# Shaping a minibinder against D,D-heptose 1,7-bisphosphate phosphatase

Our starting design is a 64-residue minibinder that meets a loop-rich surface of its target, D,D-heptose 1,7-bisphosphate phosphatase from Pseudomonadota, with two helices and both end loops. Every structure and outcome we will look at is a computational prediction, and none comes from an experiment.

Target sequence: MRPAAFLDRDGVINIDHGYVYRWADFAYVPGTVDALRRLQAAGYALVIVTNQSGVARGYYDEAAVQTLHDALRQDLAAQGITLAAIEHCPHLPDGCVARYAIDCDCRKPAPGMILRSAQALGIDLGRSLMFGDKPSDVEAGQQAGVGRCIRVAKNGEPDGPGLLLADALDQLGIR

Starting binder: VPEDAVANTISAENFDRNLKALGFSPEEREETLAIFAEARRRGLTLHELFLLLAENGFDFSDYN

Computed backbone of the complex, before any changes:
Amino acid sequence: MRPAAFLDRDGVINIDHGYVYRWADFAYVPGTVDALRRLQAAGYALVIVTNQSGVARGYYDEAAVQTLHDALRQDLAAQGITLAAIEHCPHLPDGCVARYAIDCDCRKPAPGMILRSAQALGIDLGRSLMFGDKPSDVEAGQQAGVGRCIRVAKNGEPDGPGLLLADALDQLGIR
Amino acid sequence: VPEDAVANTISAENFDRNLKALGFSPEEREETLAIFAEARRRGLTLHELFLLLAENGFDFSDYN
Repeated sequence: MRPAAFLDRDGVINIDHGYVYRWADFAYVPGTVDALRRLQAAGYALVIVTNQSGVARGYYDEAAVQTLHDALRQDLAAQGITLAAIEHCPHLPDGCVARYAIDCDCRKPAPGMILRSAQALGIDLGRSLMFGDKPSDVEAGQQAGVGRCIRVAKNGEPDGPGLLLADALDQLGIR
Repeated sequence: VPEDAVANTISAENFDRNLKALGFSPEEREETLAIFAEARRRGLTLHELFLLLAENGFDFSDYN
């Protein structure tokens, strides 16, 4: 079984301006691409786990989510970085789109996205990492049994809660 | 009018329903709906709306 690095998308991979769903509006957090490369080189499978409640709120559909995630996979692949999985949760119990207004087991802080991908990919959760900018990310990782769950700075901003992602990797001894 | 323009993406009624679900006060909802209406009149995209809301003190980056 293989360790994974689970990462939130909004605020960790990309700058979060609120409901980012188009590649044209997607900008990497400074230092994130290098951090992904470091994690991959250290032997971690890279897995994105993202809440996309904008689907349940009627801001965009799952086809738009898939189009964005295809562009992200392609852009990272051009830089030598392979995402093992990208998991999203389109649900929100109080959303205005009825079929997504569901109390699910996959919306963080619930662990469903982490558990699903770990089963599909054969991940050793105890040797795995979780990086997210919100308390719900850390909680999802802890609920799933991820070995180290680390809160990171939203948008790479050093004056908020959480470590810069590069600093978190340094503390873990990941070169 | 772009496909991703506010007018082509979400109604004012559904946007307000989302604001209620987020726990916005009646005053906050009135303020944000006024900005929504302005964005709609200007043909702004949803992305431009969220940037405009942030400039006016309504940061939606924590709600996804």

The binder's helix 1 lies along the target's Arg57, Tyr59 and Cys96, while helix 3 faces the target's His17, Tyr19, Tyr21 and Asp25. The binder's Thr9, Ile10, Phe15, Leu46 and Phe50 gather around the target's Tyr59. The C-terminal tail ends in Asn64, which hydrogen bonds into a polar pocket around the target's Ser53.

Mutations are always in the binder. We compare each candidate with the parent sequence, meaning the best design up to that point.

## Helix 3 and the tail

We begin with His47Leu, on helix 3, where the histidine rests against the target's His17 and Asp25. This is predicted to impair binding severely. The candidate has no reliable placement on the target, so we cannot read its contacts. Plausibly, a bulky hydrocarbon is a poor neighbor for the carboxylate of the target's Asp25.

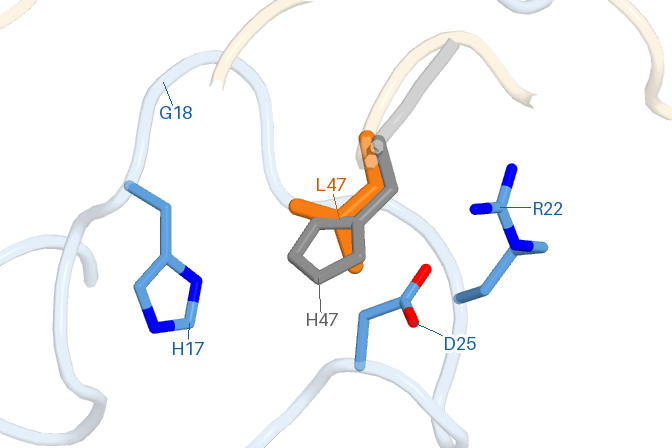
His47Leu, overlaid on the parent's pose near the target's His17, Gly18, Arg22 and Asp25, with the old side chain in gray, the new one in orange and target residues in blue. Here and below, any dashes link polar atoms that lie close in one sampled model; the text counts only contacts that most of the models share.

In the tail, Phe60Asp replaces a ring that lies against the target's Tyr19. Predicted binding falls sharply. The aspartate still touches that tyrosine and even hydrogen bonds to it, but the binder's Ser61 loses its packing against the target's Asp16 and His17, and the binder's Asn64 loses its bond to the target's Gln52. The ring probably helps hold the tail in position.

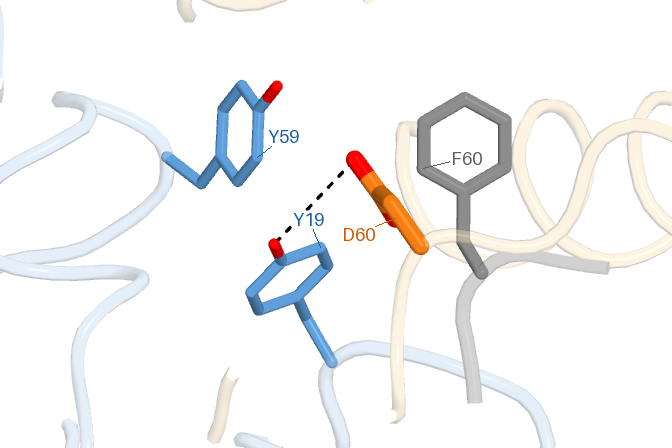
Phe60Asp, with the target's Tyr19 and Tyr59.

His47Ser takes us back to the histidine beside the target's His17 and Asp25. It is predicted to improve binding, and it joins the parent sequence. Serine hydrogen bonds to the target's Asp25, while its backbone bonds to the target's Tyr21, against which it also sits. A small hydroxyl side chain seems to satisfy the acid and let the helix settle close.

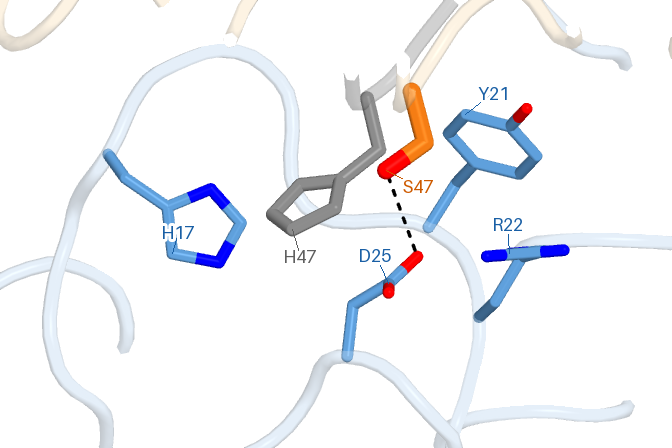
His47Ser, with the target's His17, Tyr21, Arg22 and Asp25.

One turn along the helix, Phe50Ala removes a ring that touches both Tyr19 and Tyr59 of the target. The result is a large predicted loss of binding, with no dependable model of the complex. A methyl group presumably cannot fill the space between the tyrosines.

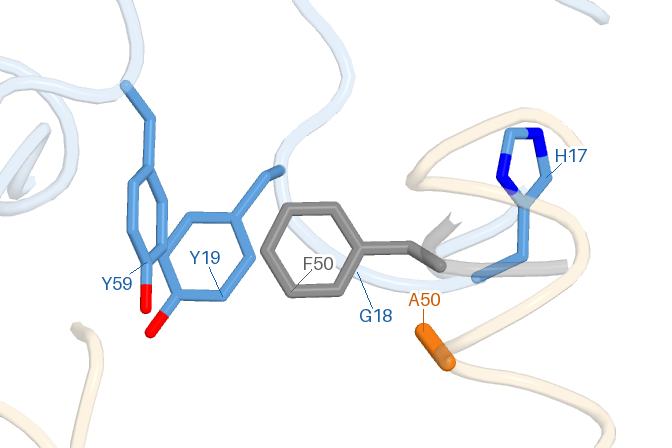
Phe50Ala, with the target's His17, Gly18, Tyr19 and Tyr59.

## Across helices 1 and 3

Now consider Asn18Trp, on helix 1. The asparagine lies against the target's Arg57 and hydrogen bonds to that residue's backbone and to the target's Tyr59. This mutation is predicted to impair binding greatly, and the binder's position becomes uncertain. Tryptophan is likely too large here and unable to reproduce the amide's bonds.

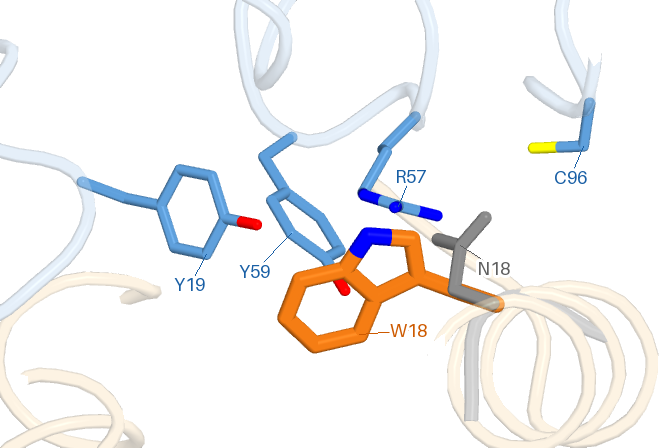
Asn18Trp, overlaid on the parent's pose near the target's Tyr19, Arg57, Tyr59 and Cys96.

Asn14Asp + Ser47Ile changes both helices. Asn14 touches the target's Cys96, and Ser47 bonds to the target's Tyr21 and Asp25. Together, the mutations are predicted to weaken binding substantially. Asp14 keeps the cysteine contact, while Ile47 leans on the target's His17 and Asp25 without the serine's hydrogen bonds. The binder's Asp4 also shifts away from the target's Tyr21 and rests on Arg22. The leucine result makes us suspect isoleucine, although this pair cannot separate the effects.

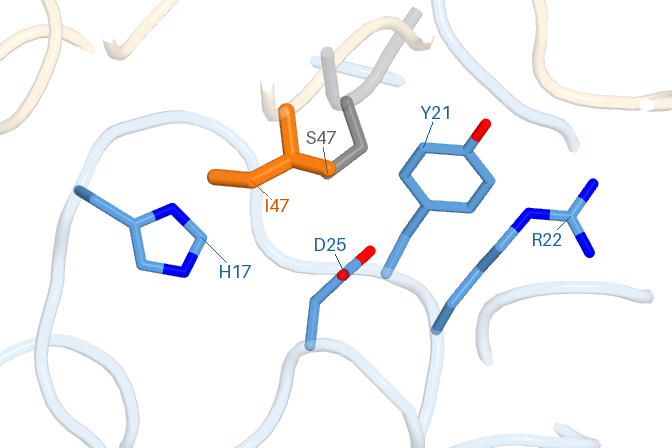
Ser47Ile, with the target's His17, Tyr21, Arg22 and Asp25.

Phe15Leu keeps a hydrophobic residue on helix 1, where the phenylalanine meets the target's Tyr59. The prediction is for much weaker binding. Leucine only grazes the tyrosine, the binder's Thr9 loses it too, and the binder's Ser47 gives up its backbone bond to the target's Tyr21. New hydrogen bonds in the tail do not compensate. The ring's reach and flat shape probably support this whole cluster.

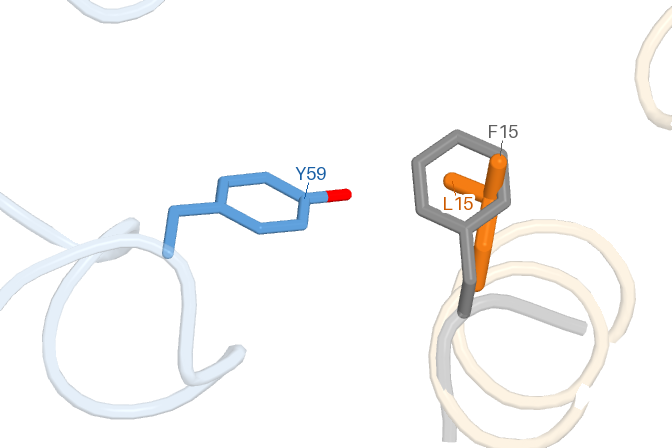
Phe15Leu, with the target's Tyr59.

On helix 3, Ala54Arg lengthens a residue that has no consistent contact with the target. Binding is predicted to improve, so we carry Arg54 forward. It just brushes the target's Asp16 and His17, while the binder's Asp4 loses its salt bridge to the target's Arg22. Extra reach may help, but such light contacts do not fully explain the gain.

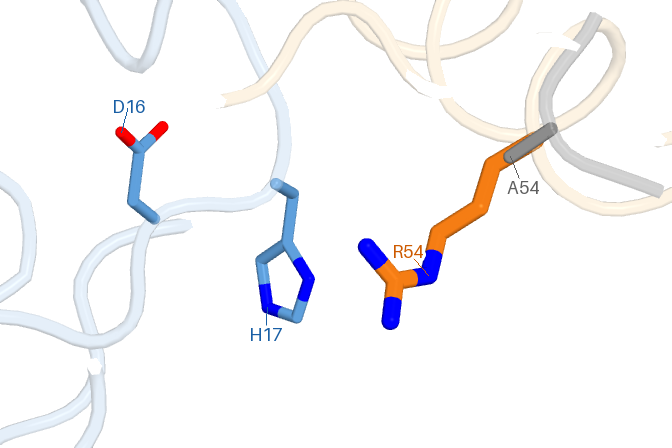
Ala54Arg, with the target's Asp16 and His17.

Asn14Asp + Leu22Asp puts two acids on helix 1, in place of residues touching the target's Cys96 and Arg57, respectively. The pair is predicted to improve binding, and both enter the parent sequence. Asp14 stays against the cysteine, and Asp22 forms a salt bridge with the arginine. The binder's Tyr63 gains a backbone bond to that same arginine, while its Asn64 loses a bond to the target's Asp10. The salt bridge is an attractive explanation, but neither mutation is tested alone.

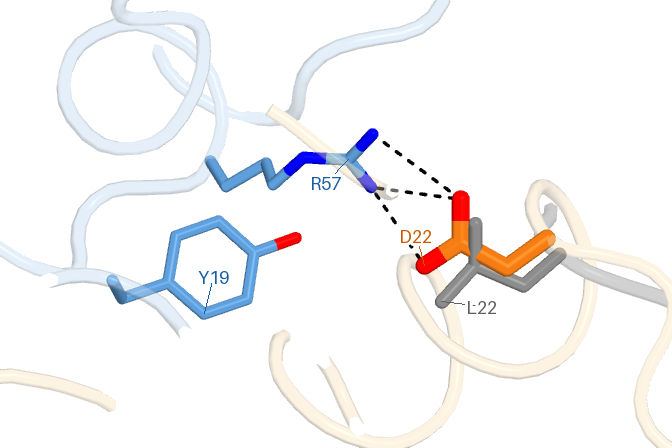
Leu22Asp, with the target's Tyr19 and Arg57.

## The loops and their neighbors

Asn64Pro alters the binder's C-terminal residue, which touches the target's Tyr19 and hydrogen bonds with the target's Gln52, Ser53, Gly54, Tyr60 and Arg107. It is predicted to impair binding. Proline keeps the backbone bonds to the target's Ser53 and Arg107 and meets the target's Lys134, but the side-chain bonds disappear. The pocket appears to favor a polar group that proline cannot offer.

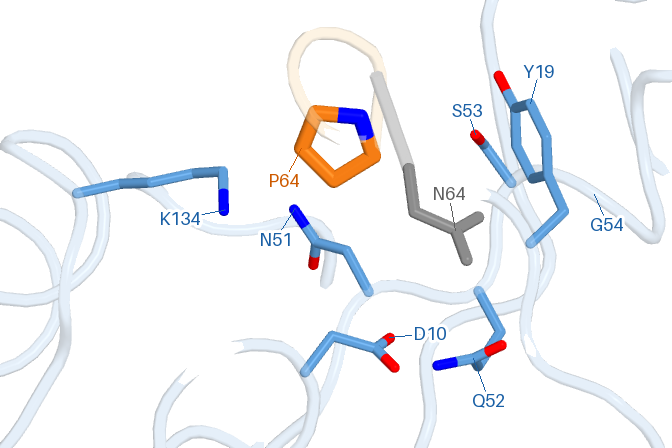
Asn64Pro, with the target's Asp10, Tyr19, Asn51, Gln52, Ser53, Gly54 and Lys134.

Ile10Glu + Ser47Arg introduces opposite charges. Ile10, in the N-terminal loop, rests on the target's Tyr59, while Ser47 bonds to the target's Tyr21 and Asp25. Here predicted binding drops steeply. Glu10 still touches the target's Tyr59, and Arg47 forms a salt bridge with the target's Asp25, but both position 47 and the binder's Asp4 lose the target's Tyr21. Arginine may be too bulky, or glutamate may disturb the hydrophobic cluster. Either way, a new salt bridge does not guarantee a better design.

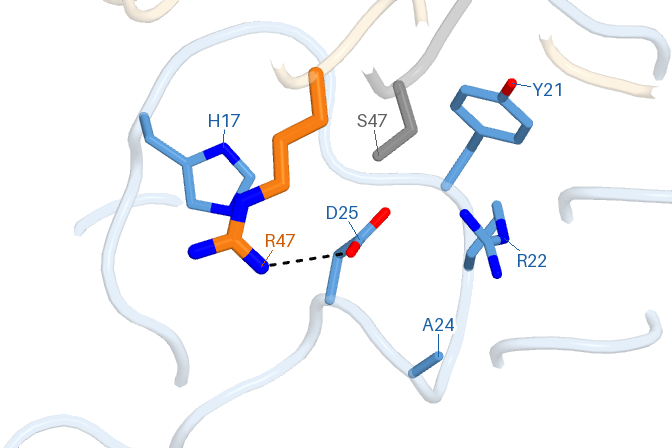
Ser47Arg, with the target's His17, Tyr21, Arg22, Ala24 and Asp25.

Thr9Ile exchanges a hydroxyl for more hydrocarbon at another loop residue touching the target's Tyr59. The candidate is predicted to bind less well. Isoleucine keeps that contact, yet the binder's Asp4 and Ser47 lose their hydrogen bonds to the target's Tyr21. Perhaps threonine helps set the shape of the loop.

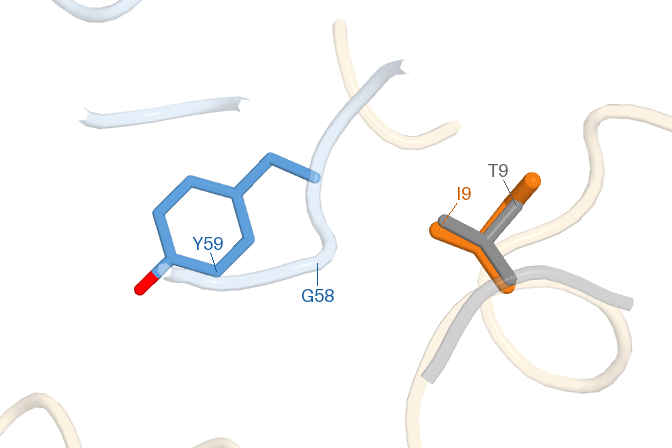
Thr9Ile, with the target's Gly58 and Tyr59.

Thr45Tyr + Asn64Gln enlarges two loop residues. Thr45 only skims the target's Tyr21 and Arg22, whereas Asn64 bonds into the pocket around the target's Ser53. This combination is predicted to impair binding. Tyr45 rests against the target's Arg22, and Gln64 retains all of the asparagine's partners. The contacts do not explain the loss, and we cannot assign it to either mutation.

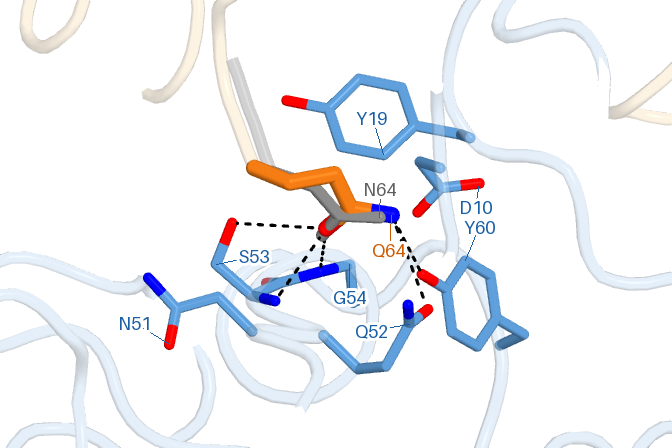
Asn64Gln, with the target's Asp10, Tyr19, Asn51, Gln52, Ser53, Gly54 and Tyr60.

## Facing the target's His17, Asp94 and Arg57

Arg54Leu removes the charge from a helix 3 residue that, in the current parent, lies against the target's His17. Predicted binding is essentially unchanged, and we keep arginine. Leucine touches the same histidine, which suggests that reach beyond alanine matters more here than positive charge.

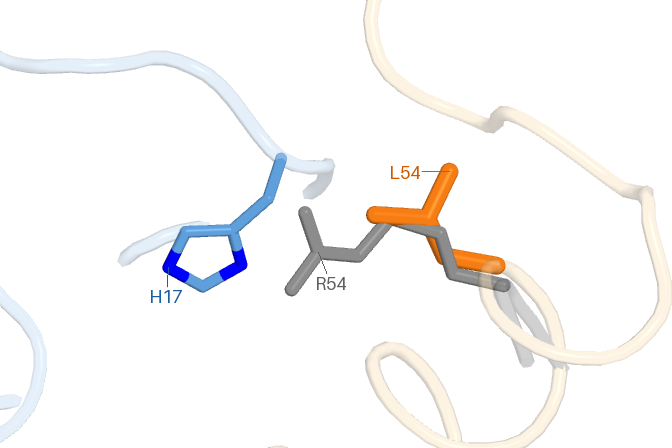
Arg54Leu, with the target's His17.

On helix 1, Ala21Glu replaces a residue in only faint contact with the target's Asp94. It makes little difference to predicted binding, so alanine stays. Glutamate lies against the aspartate, bringing like charges together. Added contact may offset the repulsion, or surrounding water may soften it.

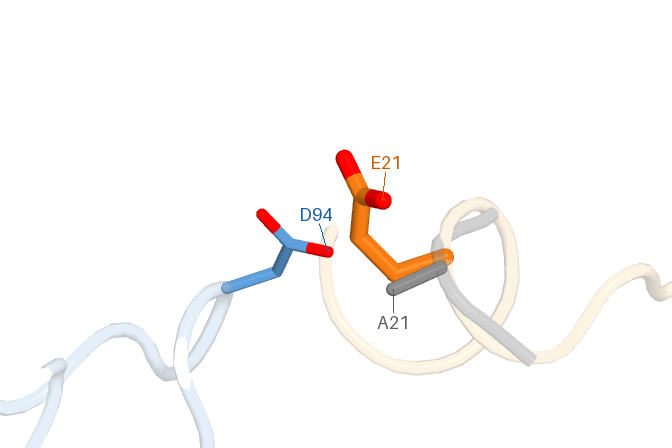
Ala21Glu, with the target's Asp94.

Tyr63Phe removes the hydroxyl from a tail residue whose backbone bonds to the target's Arg57. Binding is predicted to stay about the same, and tyrosine is retained. Phenylalanine makes backbone bonds to the target's Ser53 and Arg57, so the hydroxyl seems dispensable.

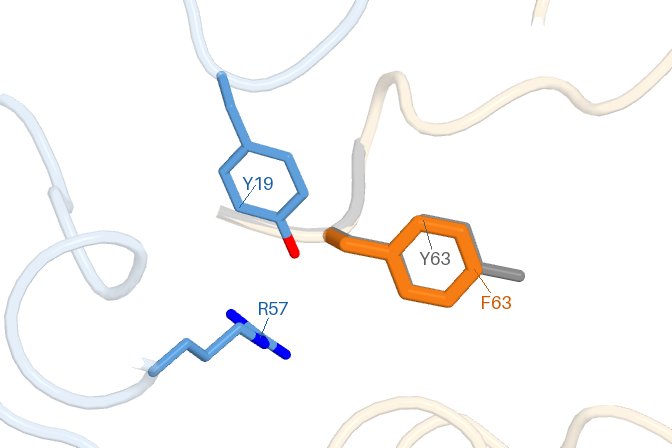
Tyr63Phe, with the target's Tyr19 and Arg57.

Tyr63Asn removes the ring altogether from this partner of the target's Arg57. The candidate is level with the parent sequence in predicted binding, and the parent stands. Asparagine touches the target's Tyr19 and makes the same backbone bonds as phenylalanine, while the binder's Arg54 gains a bond to the backbone of the target's His17. Position 63 probably contributes mainly through its backbone.

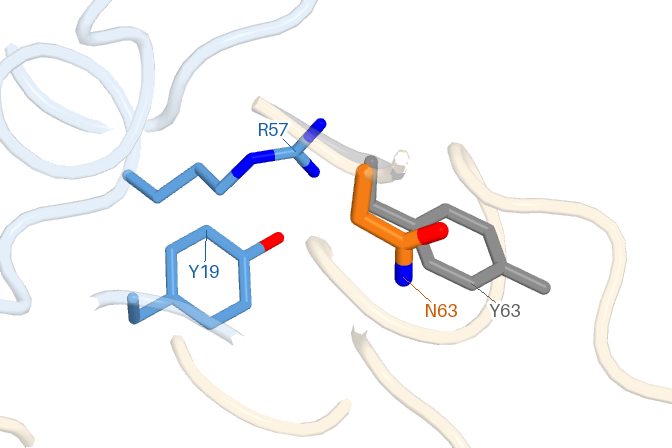
Tyr63Asn, with the target's Tyr19 and Arg57.

## The whole interface

The best design carries Asn14Asp + Leu22Asp + His47Ser + Ala54Arg. It is predicted to bind far better than the starting design, and its interface is modelled with confidence.

Final binder: VPEDAVANTISAEDFDRNLKADGFSPEEREETLAIFAEARRRGLTLSELFLLLRENGFDFSDYN

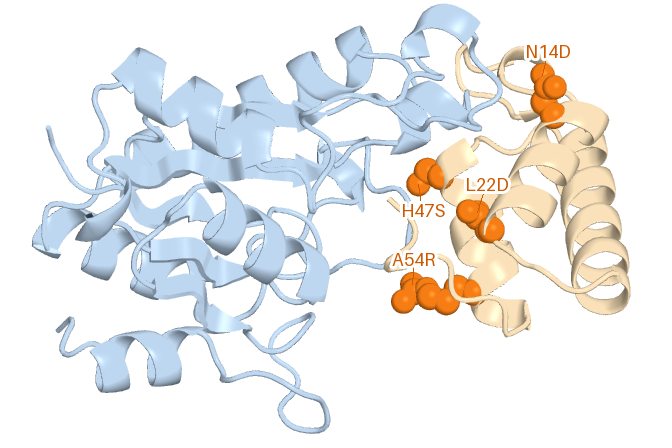
The final complex, with the target in pale blue, the binder in pale orange and side chains that differ from the start as orange spheres.

So what does this target want? The predictions favor aromatic rings at binder positions 15, 50 and 60, against the target's Tyr59 and Tyr19, with Thr9, Ile10 and Leu46 completing the cluster. They also favor compact polar residues: Asn18 beside the target's Arg57 and Tyr59, Ser47 beside the target's Tyr21 and Asp25, and Asn64 in the pocket around the target's Ser53.

The binder's Asp22, opposite the target's Arg57, is favored in combination with Asp14, and position 54 does well with arginine or leucine reaching the target's His17. The binder's Asp62 forms salt bridges with the target's Lys134 and Lys154, though its contribution is untested. Binder positions 21 and 63 tolerate the substitutions tried.

The predictions argue against giving up any of the three phenylalanines, putting bulky side chains at 18 or 47, or placing isoleucine at 9 or proline at 64. Above all, they favor keeping the surrounding contacts intact, since a new hydrogen bond or salt bridge can accompany a much weaker predicted interface when its neighbors slip.